Lecture notes: what makes a minibinder better against a ferredoxin-like target

The target is the nitrite reductase/ring-hydroxylating ferredoxin subunit from Algoriphagus, possibly one domain of it.

Target sequence: MGTFTLGKSRGQVLDMIPEWTINKIHVGEQVIALVRIDVNFHAFQTECPHRGTSLIHGSLTDDCEIICPLHYYRFDLKTVAGKVGSCGDLKIYDTELTDEGLKIFILSV

Starting design, an 80-residue minibinder: PRRREIARLLTRYYREYLGYSLATARRLAAAFIRDIGVPRISRELREFARQEAARGRTPTDPAAGLFLLRRLRVWYLAPN

Modelled complex:
Amino acid sequence: MGTFTLGKSRGQVLDMIPEWTINKIHVGEQVIALVRIDVNFHAFQTECPHRGTSLIHGSLTDDCEIICPLHYYRFDLKTVAGKVGSCGDLKIYDTELTDEGLKIFILSV
Amino acid sequence: PRRREIARLLTRYYREYLGYSLATARRLAAAFIRDIGVPRISRELREFARQEAARGRTPTDPAAGLFLLRRLRVWYLAPN
Repeated sequence: MGTFTLGKSRGQVLDMIPEWTINKIHVGEQVIALVRIDVNFHAFQTECPHRGTSLIHGSLTDDCEIICPLHYYRFDLKTVAGKVGSCGDLKIYDTELTDEGLKIFILSV
Repeated sequence: PRRREIARLLTRYYREYLGYSLATARRLAAAFIRDIGVPRISRELREFARQEAARGRTPTDPAAGLFLLRRLRVWYLAPN
């Protein structure tokens, strides 16, 4: 379990991460995906649960879903905290946008 | 830009923008350069320089670092 912080302030993080982009974040030895929509951040696994294809090359819908580029499976990124996506359970990591930056919480498996 | 110049730019960015120690910033910069590669980083930095020249500005290291990381959409973090 680890906590990682992106940026040093709320404003800096919003400047660093444009809306509607899929960003690759190296958190120690692990790699995750990060998407910003407005002031909400969605951190999730890079590998598609279906066949392991990298979601970094996927696309986003207006309904805050990530689309796998191989077979176009959709995974809902808008969840109640701690919930997984749709079919094939996408691992989502908790985030917290604070005045000291965006905190990303990586739980051990 | 050569590997050493890129490493200095990224190390400074990690220290100033992300608040890491010198040792950690150097390690993260090295990992970024290893994974992305000097040729691709150099292309992006030349593009940044062209954009700044079009605006009549001289590129700065913090601005170049931010441009690079946002353009490539890859970030390296260390534990808190």

All structures and outcomes below were computed, by predicting each complex and judging its binding interface; none was measured.

The first design carried one replacement, L to Y at position 66 of the binder. This residue sits in the binder's fourth helix, where L66 packed against the target's M16. For the binder in complex with the target, L to Y at position 66 was predicted to be an affinity-enhancing change, and it was carried forward. Y66 kept the packing on M16 and added hydrogen bonds to D15 and to the backbone of M16. Y brings both an aromatic ring and a polar hydroxyl, and either or both may have helped.

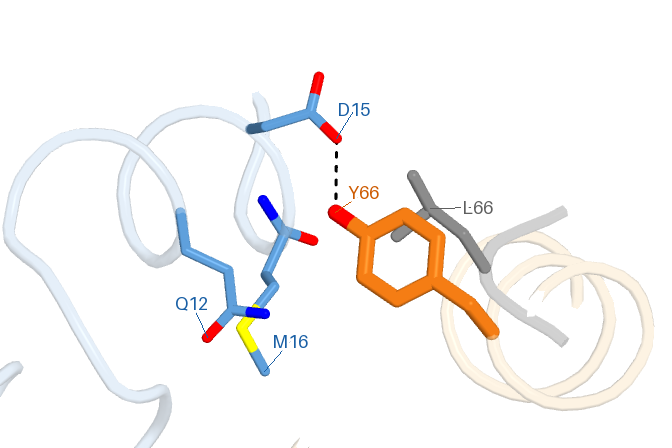
L to Y at position 66 of the binder, near target residues Q12, D15 and M16, with the old side chain in gray, the new one in orange and the target in blue. Only one of the repeated predictions is pictured each time, with dashes for its possible hydrogen bonds; the text goes by what most predictions agree on, which may be fewer bonds.

The second design combined R to E at position 73, V to Q at 74 and N to E at 80. R73, in the loop before the binder's strand, packed on the target's T21 and N23; V74, in the strand, packed on K24; N80, at the chain's end, packed on T3 and F4 and hydrogen-bonded with T3 and T5. Predicted binding was severely impaired, so the best design so far stayed as it was. E73 lost its packing, Q74 still lay against K24, and E80 gained a salt bridge with K103 but lost F4 and a hydrogen bond to the backbone of T5. The new charge pair evidently did not compensate, though the three effects cannot be separated.

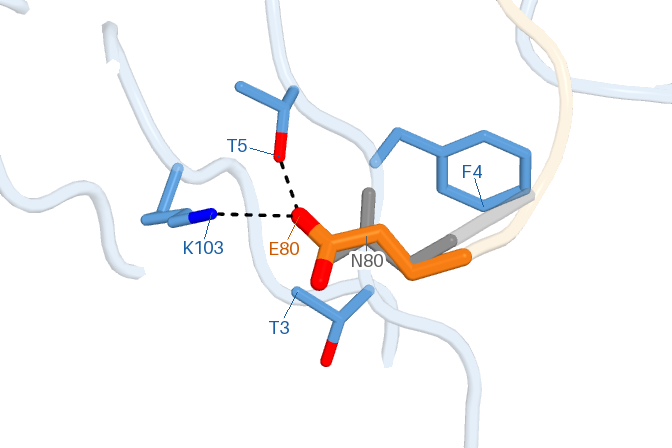
N to E at position 80 of the binder, near target residues T3, F4, T5 and K103.

The third design tested R to N at position 73 alone. R73 packed on T21 and N23 of the target, and its backbone paired with that of K24. This replacement was expected to leave the complex with the target essentially unchanged, and it was not adopted. N73 kept N23 and the backbone pairing but lost T21, while the binder's W75 gained a hydrogen bond to N23. The shorter polar side chain probably gave up some packing, with the new bond as a possible offset.

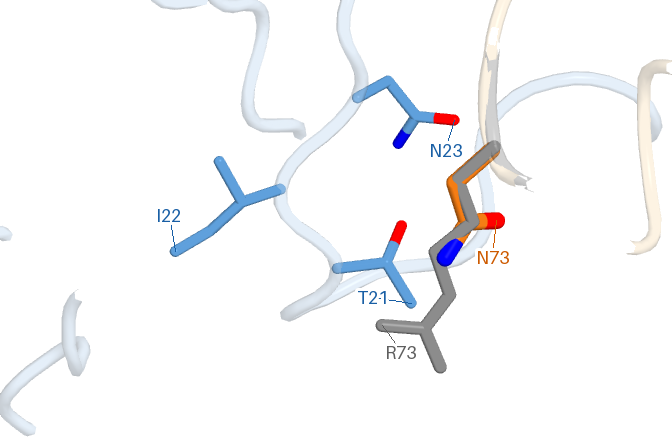
R to N at position 73 of the binder, near target residues T21, I22 and N23.

The fourth design placed Y instead of V at position 74, in the strand, where V74 packed on the target's K24. For this complex, V to Y at position 74 was predicted to be a strongly affinity-reducing change, and V was kept. Y74 still packed on K24, but the neighboring Y76 lost its hydrogen bond to H26. The much larger side chain may have disturbed its surroundings.

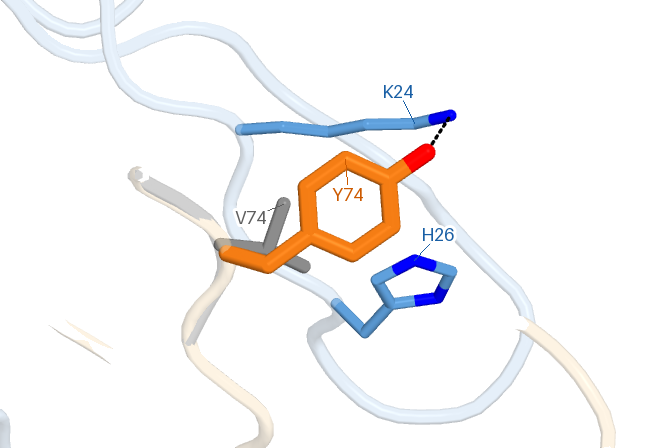
V to Y at position 74 of the binder, near target residues K24 and H26.

The fifth design changed P to N at position 79, in the loop after the strand, where P79 packed on the target's F4. Binding under this replacement was predicted to be impaired, and P was retained. N79 made only slight contact with T3 and F4, and the adjacent N80 lost a hydrogen bond to T5, although L77 picked up packing on V27. A polar side chain is likely a poorer partner for the ring of F4.

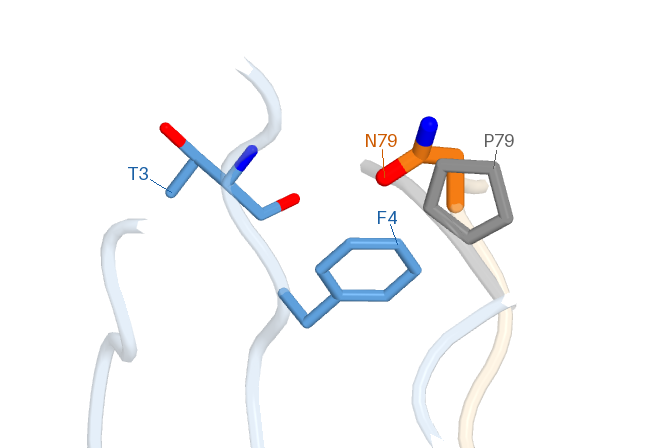
P to N at position 79 of the binder, near target residues T3 and F4.

The sixth design returned to helix 4 with Y to M at position 66. Y66 packed on the target's M16 and hydrogen-bonded to D15 and to the backbone of M16. The replacement was expected to weaken the complex with the target, and it was dropped. M66 still packed on M16, but both hydrogen bonds were gone; Y17 gained packing on Q12 and M16 without making up the difference. M is nonpolar, but it has neither the ring nor the hydroxyl of Y.

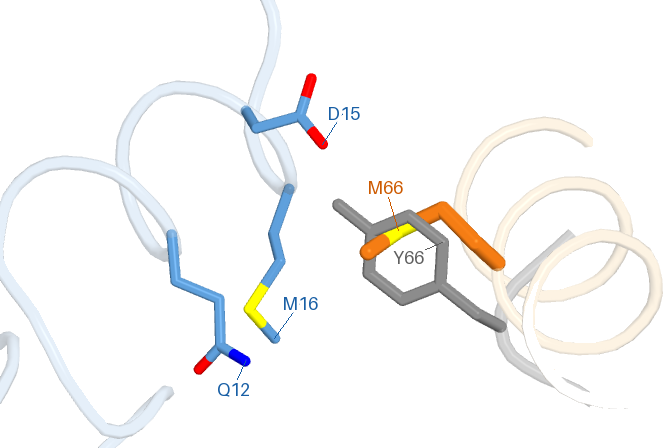
Y to M at position 66 of the binder, near target residues Q12, D15 and M16.

The seventh design combined Y to F at position 20, R to K at 70 and W to E at 75. Y20, in a loop, only grazed the target's T5; R70, in helix 4, hydrogen-bonded to the backbone of D15; W75, in the strand, packed on L6, M16, I17 and I25 and paired through its backbone with K24 and H26. The trio was predicted to be a strongly affinity-reducing change, and none was kept. The complex could not be placed reliably, so there are no new contacts to read. Putting a charged E where W met several nonpolar residues is a plausible cause, but the other two replacements were not tested separately.

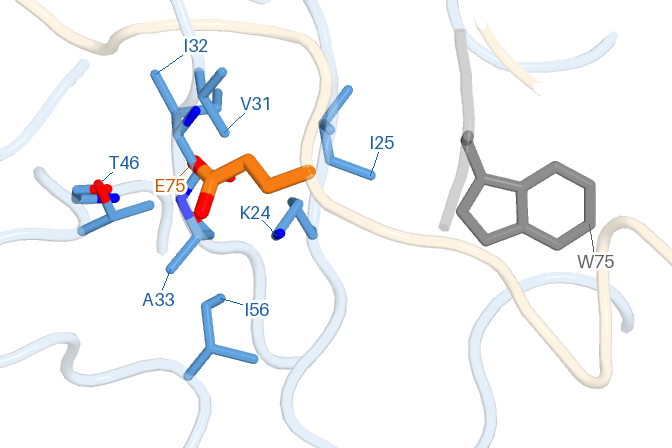
W to E at position 75 of the binder, laid onto the earlier design's pose, near target residues K24, I25, V31, I32, A33, F44, T46 and I56.

The eighth design joined Y to Q at position 20 with Y to W at 66. Y20 made slight contact with T5 of the target, while Y66 held D15 and M16 as before. Predicted binding was severely impaired, and the best design so far was left alone. Q20 had no steady contact; W66 packed on D15 and M16 but lost the hydrogen bonds. W is bulkier than Y and lacks its hydroxyl, yet the shared change at position 20 leaves the cause open.

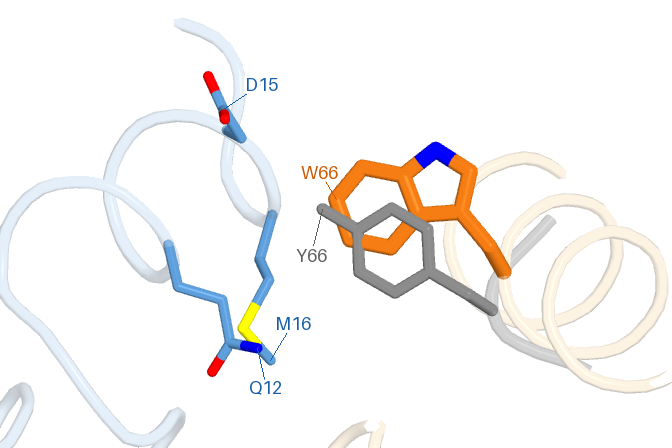
Y to W at position 66 of the binder, near target residues Q12, D15 and M16.

The ninth design paired Y to I at position 66 with R to N at 73. Y66 packed on the target's M16 with hydrogen bonds to D15 and M16, and R73 packed on T21 and N23. Together these replacements were expected to weaken the complex with the target greatly, and neither was adopted. I66 had no steady contact, while N73 behaved as it had alone, keeping N23 and the backbone pairing. Since N at 73 had made little difference by itself, the loss of the aromatic side chain at 66 is the likelier cause, though the two may have interacted.

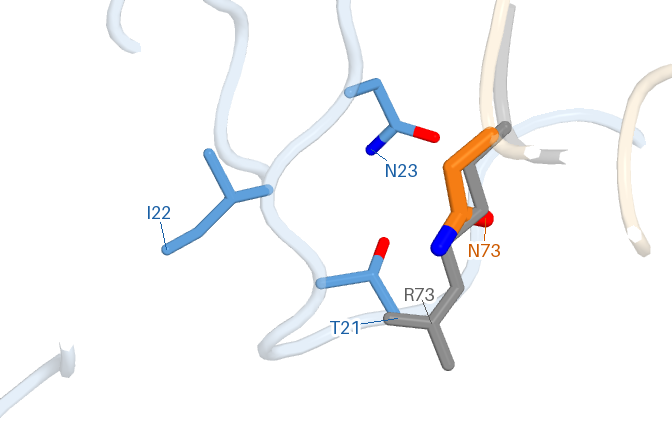
R to N at position 73 of the binder, near target residues T21, I22 and N23.

The tenth design combined Y to H at position 66, R to K at 73 and Y to D at 76. Y66 and R73 made the contacts already described; Y76, in the strand, packed on the target's H26 and hydrogen-bonded to it. For the complex, this set was predicted to be a strongly affinity-reducing change, and it was rejected. H66 kept packing and a hydrogen bond with D15, and K73 kept all of R73's contacts, but D76 lost the hydrogen bond to H26. V74 also lost its packing on K24. Swapping a large aromatic for a small charged residue at 76 may have contributed, but no single replacement can be blamed.

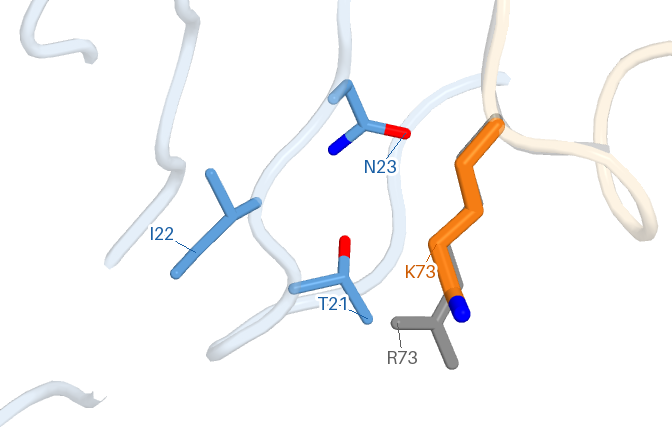
R to K at position 73 of the binder, near target residues T21, I22 and N23.

The eleventh design carried L to E at position 18 and L to M at 69. L18, in the loop after helix 1, packed on the target's G7; L69, in helix 4, had no steady contact. Binding under the pair was predicted to be improved, and both replacements were carried forward. E18 packed on M16, M69 still touched nothing steadily, and Y17 gained packing on Q12 and M16 and a backbone hydrogen bond to Q12. The fuller contacts of Y17 may have helped, but they cannot be assigned to either replacement.

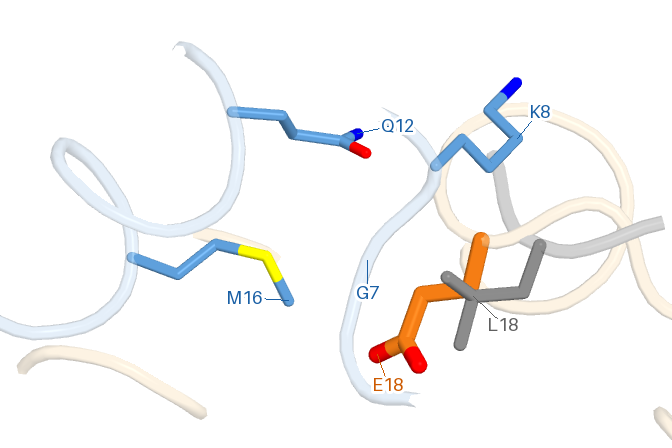
L to E at position 18 of the binder, near target residues G7, K8, Q12 and M16.

The twelfth design combined E to T at position 18, D to S at 35 and L to Q at 77. E18 packed on the target's M16; D35, in helix 2, slightly touched H26; L77, in the strand, packed on F4, T5, L6 and I25 and paired through its backbone with H26. The set was expected to strengthen the complex with the target, and all three became part of the best design so far. T18 made slight contact with K8, S35 none that was steady, and Q77 kept F4, L6 and the backbone pairing. P79 gained packing on V27 and N80 a hydrogen bond to T3, but Y17 and R70 lost contacts with M16. This mixed balance does not explain the gain.

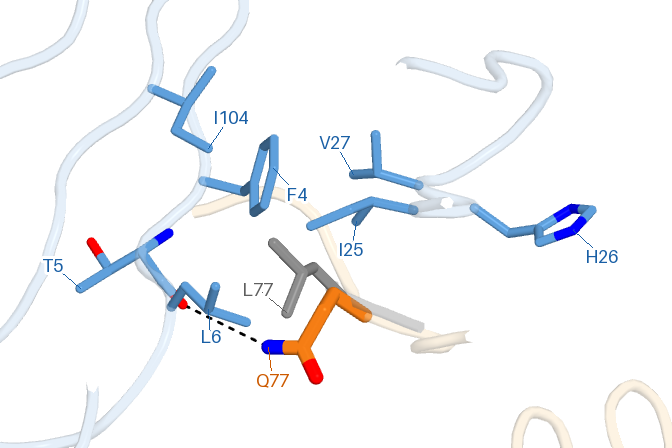
L to Q at position 77 of the binder, near target residues F4, T5, L6, I25, H26, V27 and I104.

The thirteenth design brought together Y to T at position 66, Y to L at 76 and P to Y at 79. Y66 packed on the target's D15 and M16 and hydrogen-bonded to both; Y76 packed on and hydrogen-bonded to H26; P79 packed on V27. This was predicted to be a strongly affinity-reducing change, and nothing was kept. No dependable placement of the binder emerged. T and L both lack an aromatic ring and L cannot form a side-chain hydrogen bond, but the shares of the three replacements are unknown.

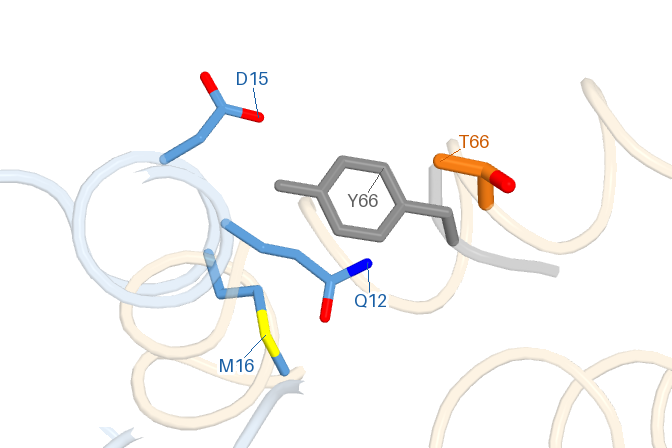
Y to T at position 66 of the binder, laid onto the earlier design's pose, near target residues Q12, D15 and M16.

The fourteenth design changed only Y to F at position 66, removing the hydroxyl that hydrogen-bonded with D15 and M16 of the target while leaving the ring. Predicted binding was essentially preserved, and Y was retained. F66 still packed on D15 and M16, and R70 gained packing on P18. The ring therefore seems to matter more here than the hydroxyl.

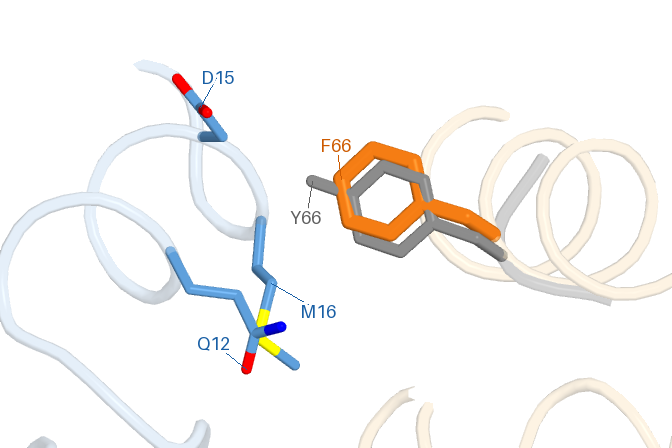
Y to F at position 66 of the binder, near target residues Q12, D15 and M16.

The fifteenth design tested Q to N at position 77, where Q77 packed on the target's F4 and L6 and paired through its backbone with H26. The replacement was expected to weaken the complex with the target, and Q stayed. N77 gained a side-chain hydrogen bond to the backbone of H26 but lost L6; elsewhere, Y66 and W75 each lost a hydrogen bond. The shorter side chain probably offered less packing.

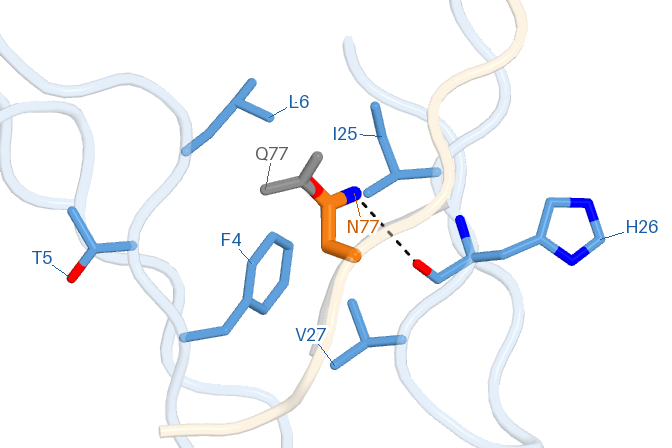
Q to N at position 77 of the binder, near target residues F4, T5, L6, I25, H26 and V27.

The sixteenth design changed V to A at position 74, where V74 only lightly touched the target's K24 and H26. For the complex, V to A at position 74 was predicted to be a strongly affinity-reducing change, and V was kept. The binder could no longer be placed with confidence. A offers less nonpolar surface, but contacts this light do not explain so large a loss.

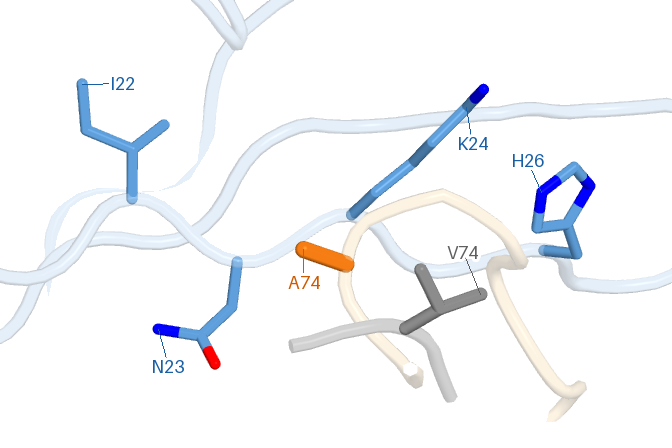
V to A at position 74 of the binder, laid onto the earlier design's pose, near target residues I22, N23, K24 and H26.

The best design overall was therefore the twelfth, with Y66, T18, M69, S35 and Q77 in place of the starting residues. It was predicted to be far better than the starting design.

Final design: PRRREIARLLTRYYREYTGYSLATARRLAAAFIRSIGVPRISRELREFARQEAARGRTPTDPAAGYFLMRRLRVWYQAPN

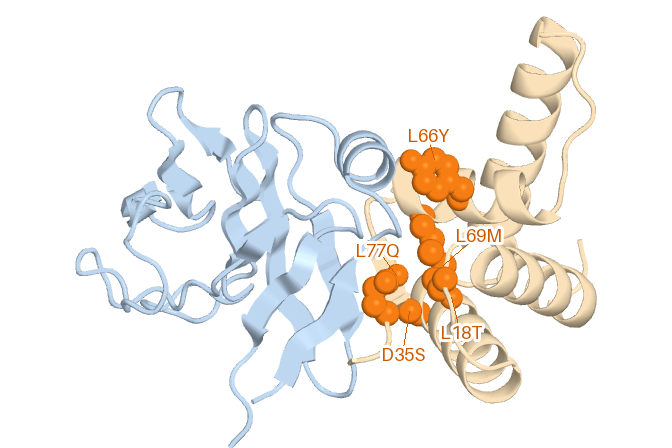
The whole final complex, with the target in pale blue, the binder in pale orange and the side chains that differ from the start as orange spheres.

What, then, does this target want from a binder? The predictions favor an aromatic residue at position 66, against D15 and M16 of the target. Y and F were nearly equivalent there, M was worse, and I, T, H and W appeared only in poor combinations. In the strand, they favor V at 74, since both the larger Y and the smaller A were costly, and Q rather than N at 77, facing F4 and L6. Keeping W75 against M16, I17 and I25, and Y76 against H26, is the prudent choice, although their replacements were never tested alone.

At the chain's end, P79 was preferred to N, and N80 is worth keeping for its bonds to T3 and T5, though E at 80 was tried only alongside other changes. Position 73 is more forgiving: N did about as well as R, while E and K came only in poor combinations. Position 18 accepted E and then T within improved designs, which suggests that polar residues are tolerated there. The main things to avoid are a nonaromatic side chain at 66, a change of size at 74 and, more tentatively, acidic residues in the strand at 75 and 76.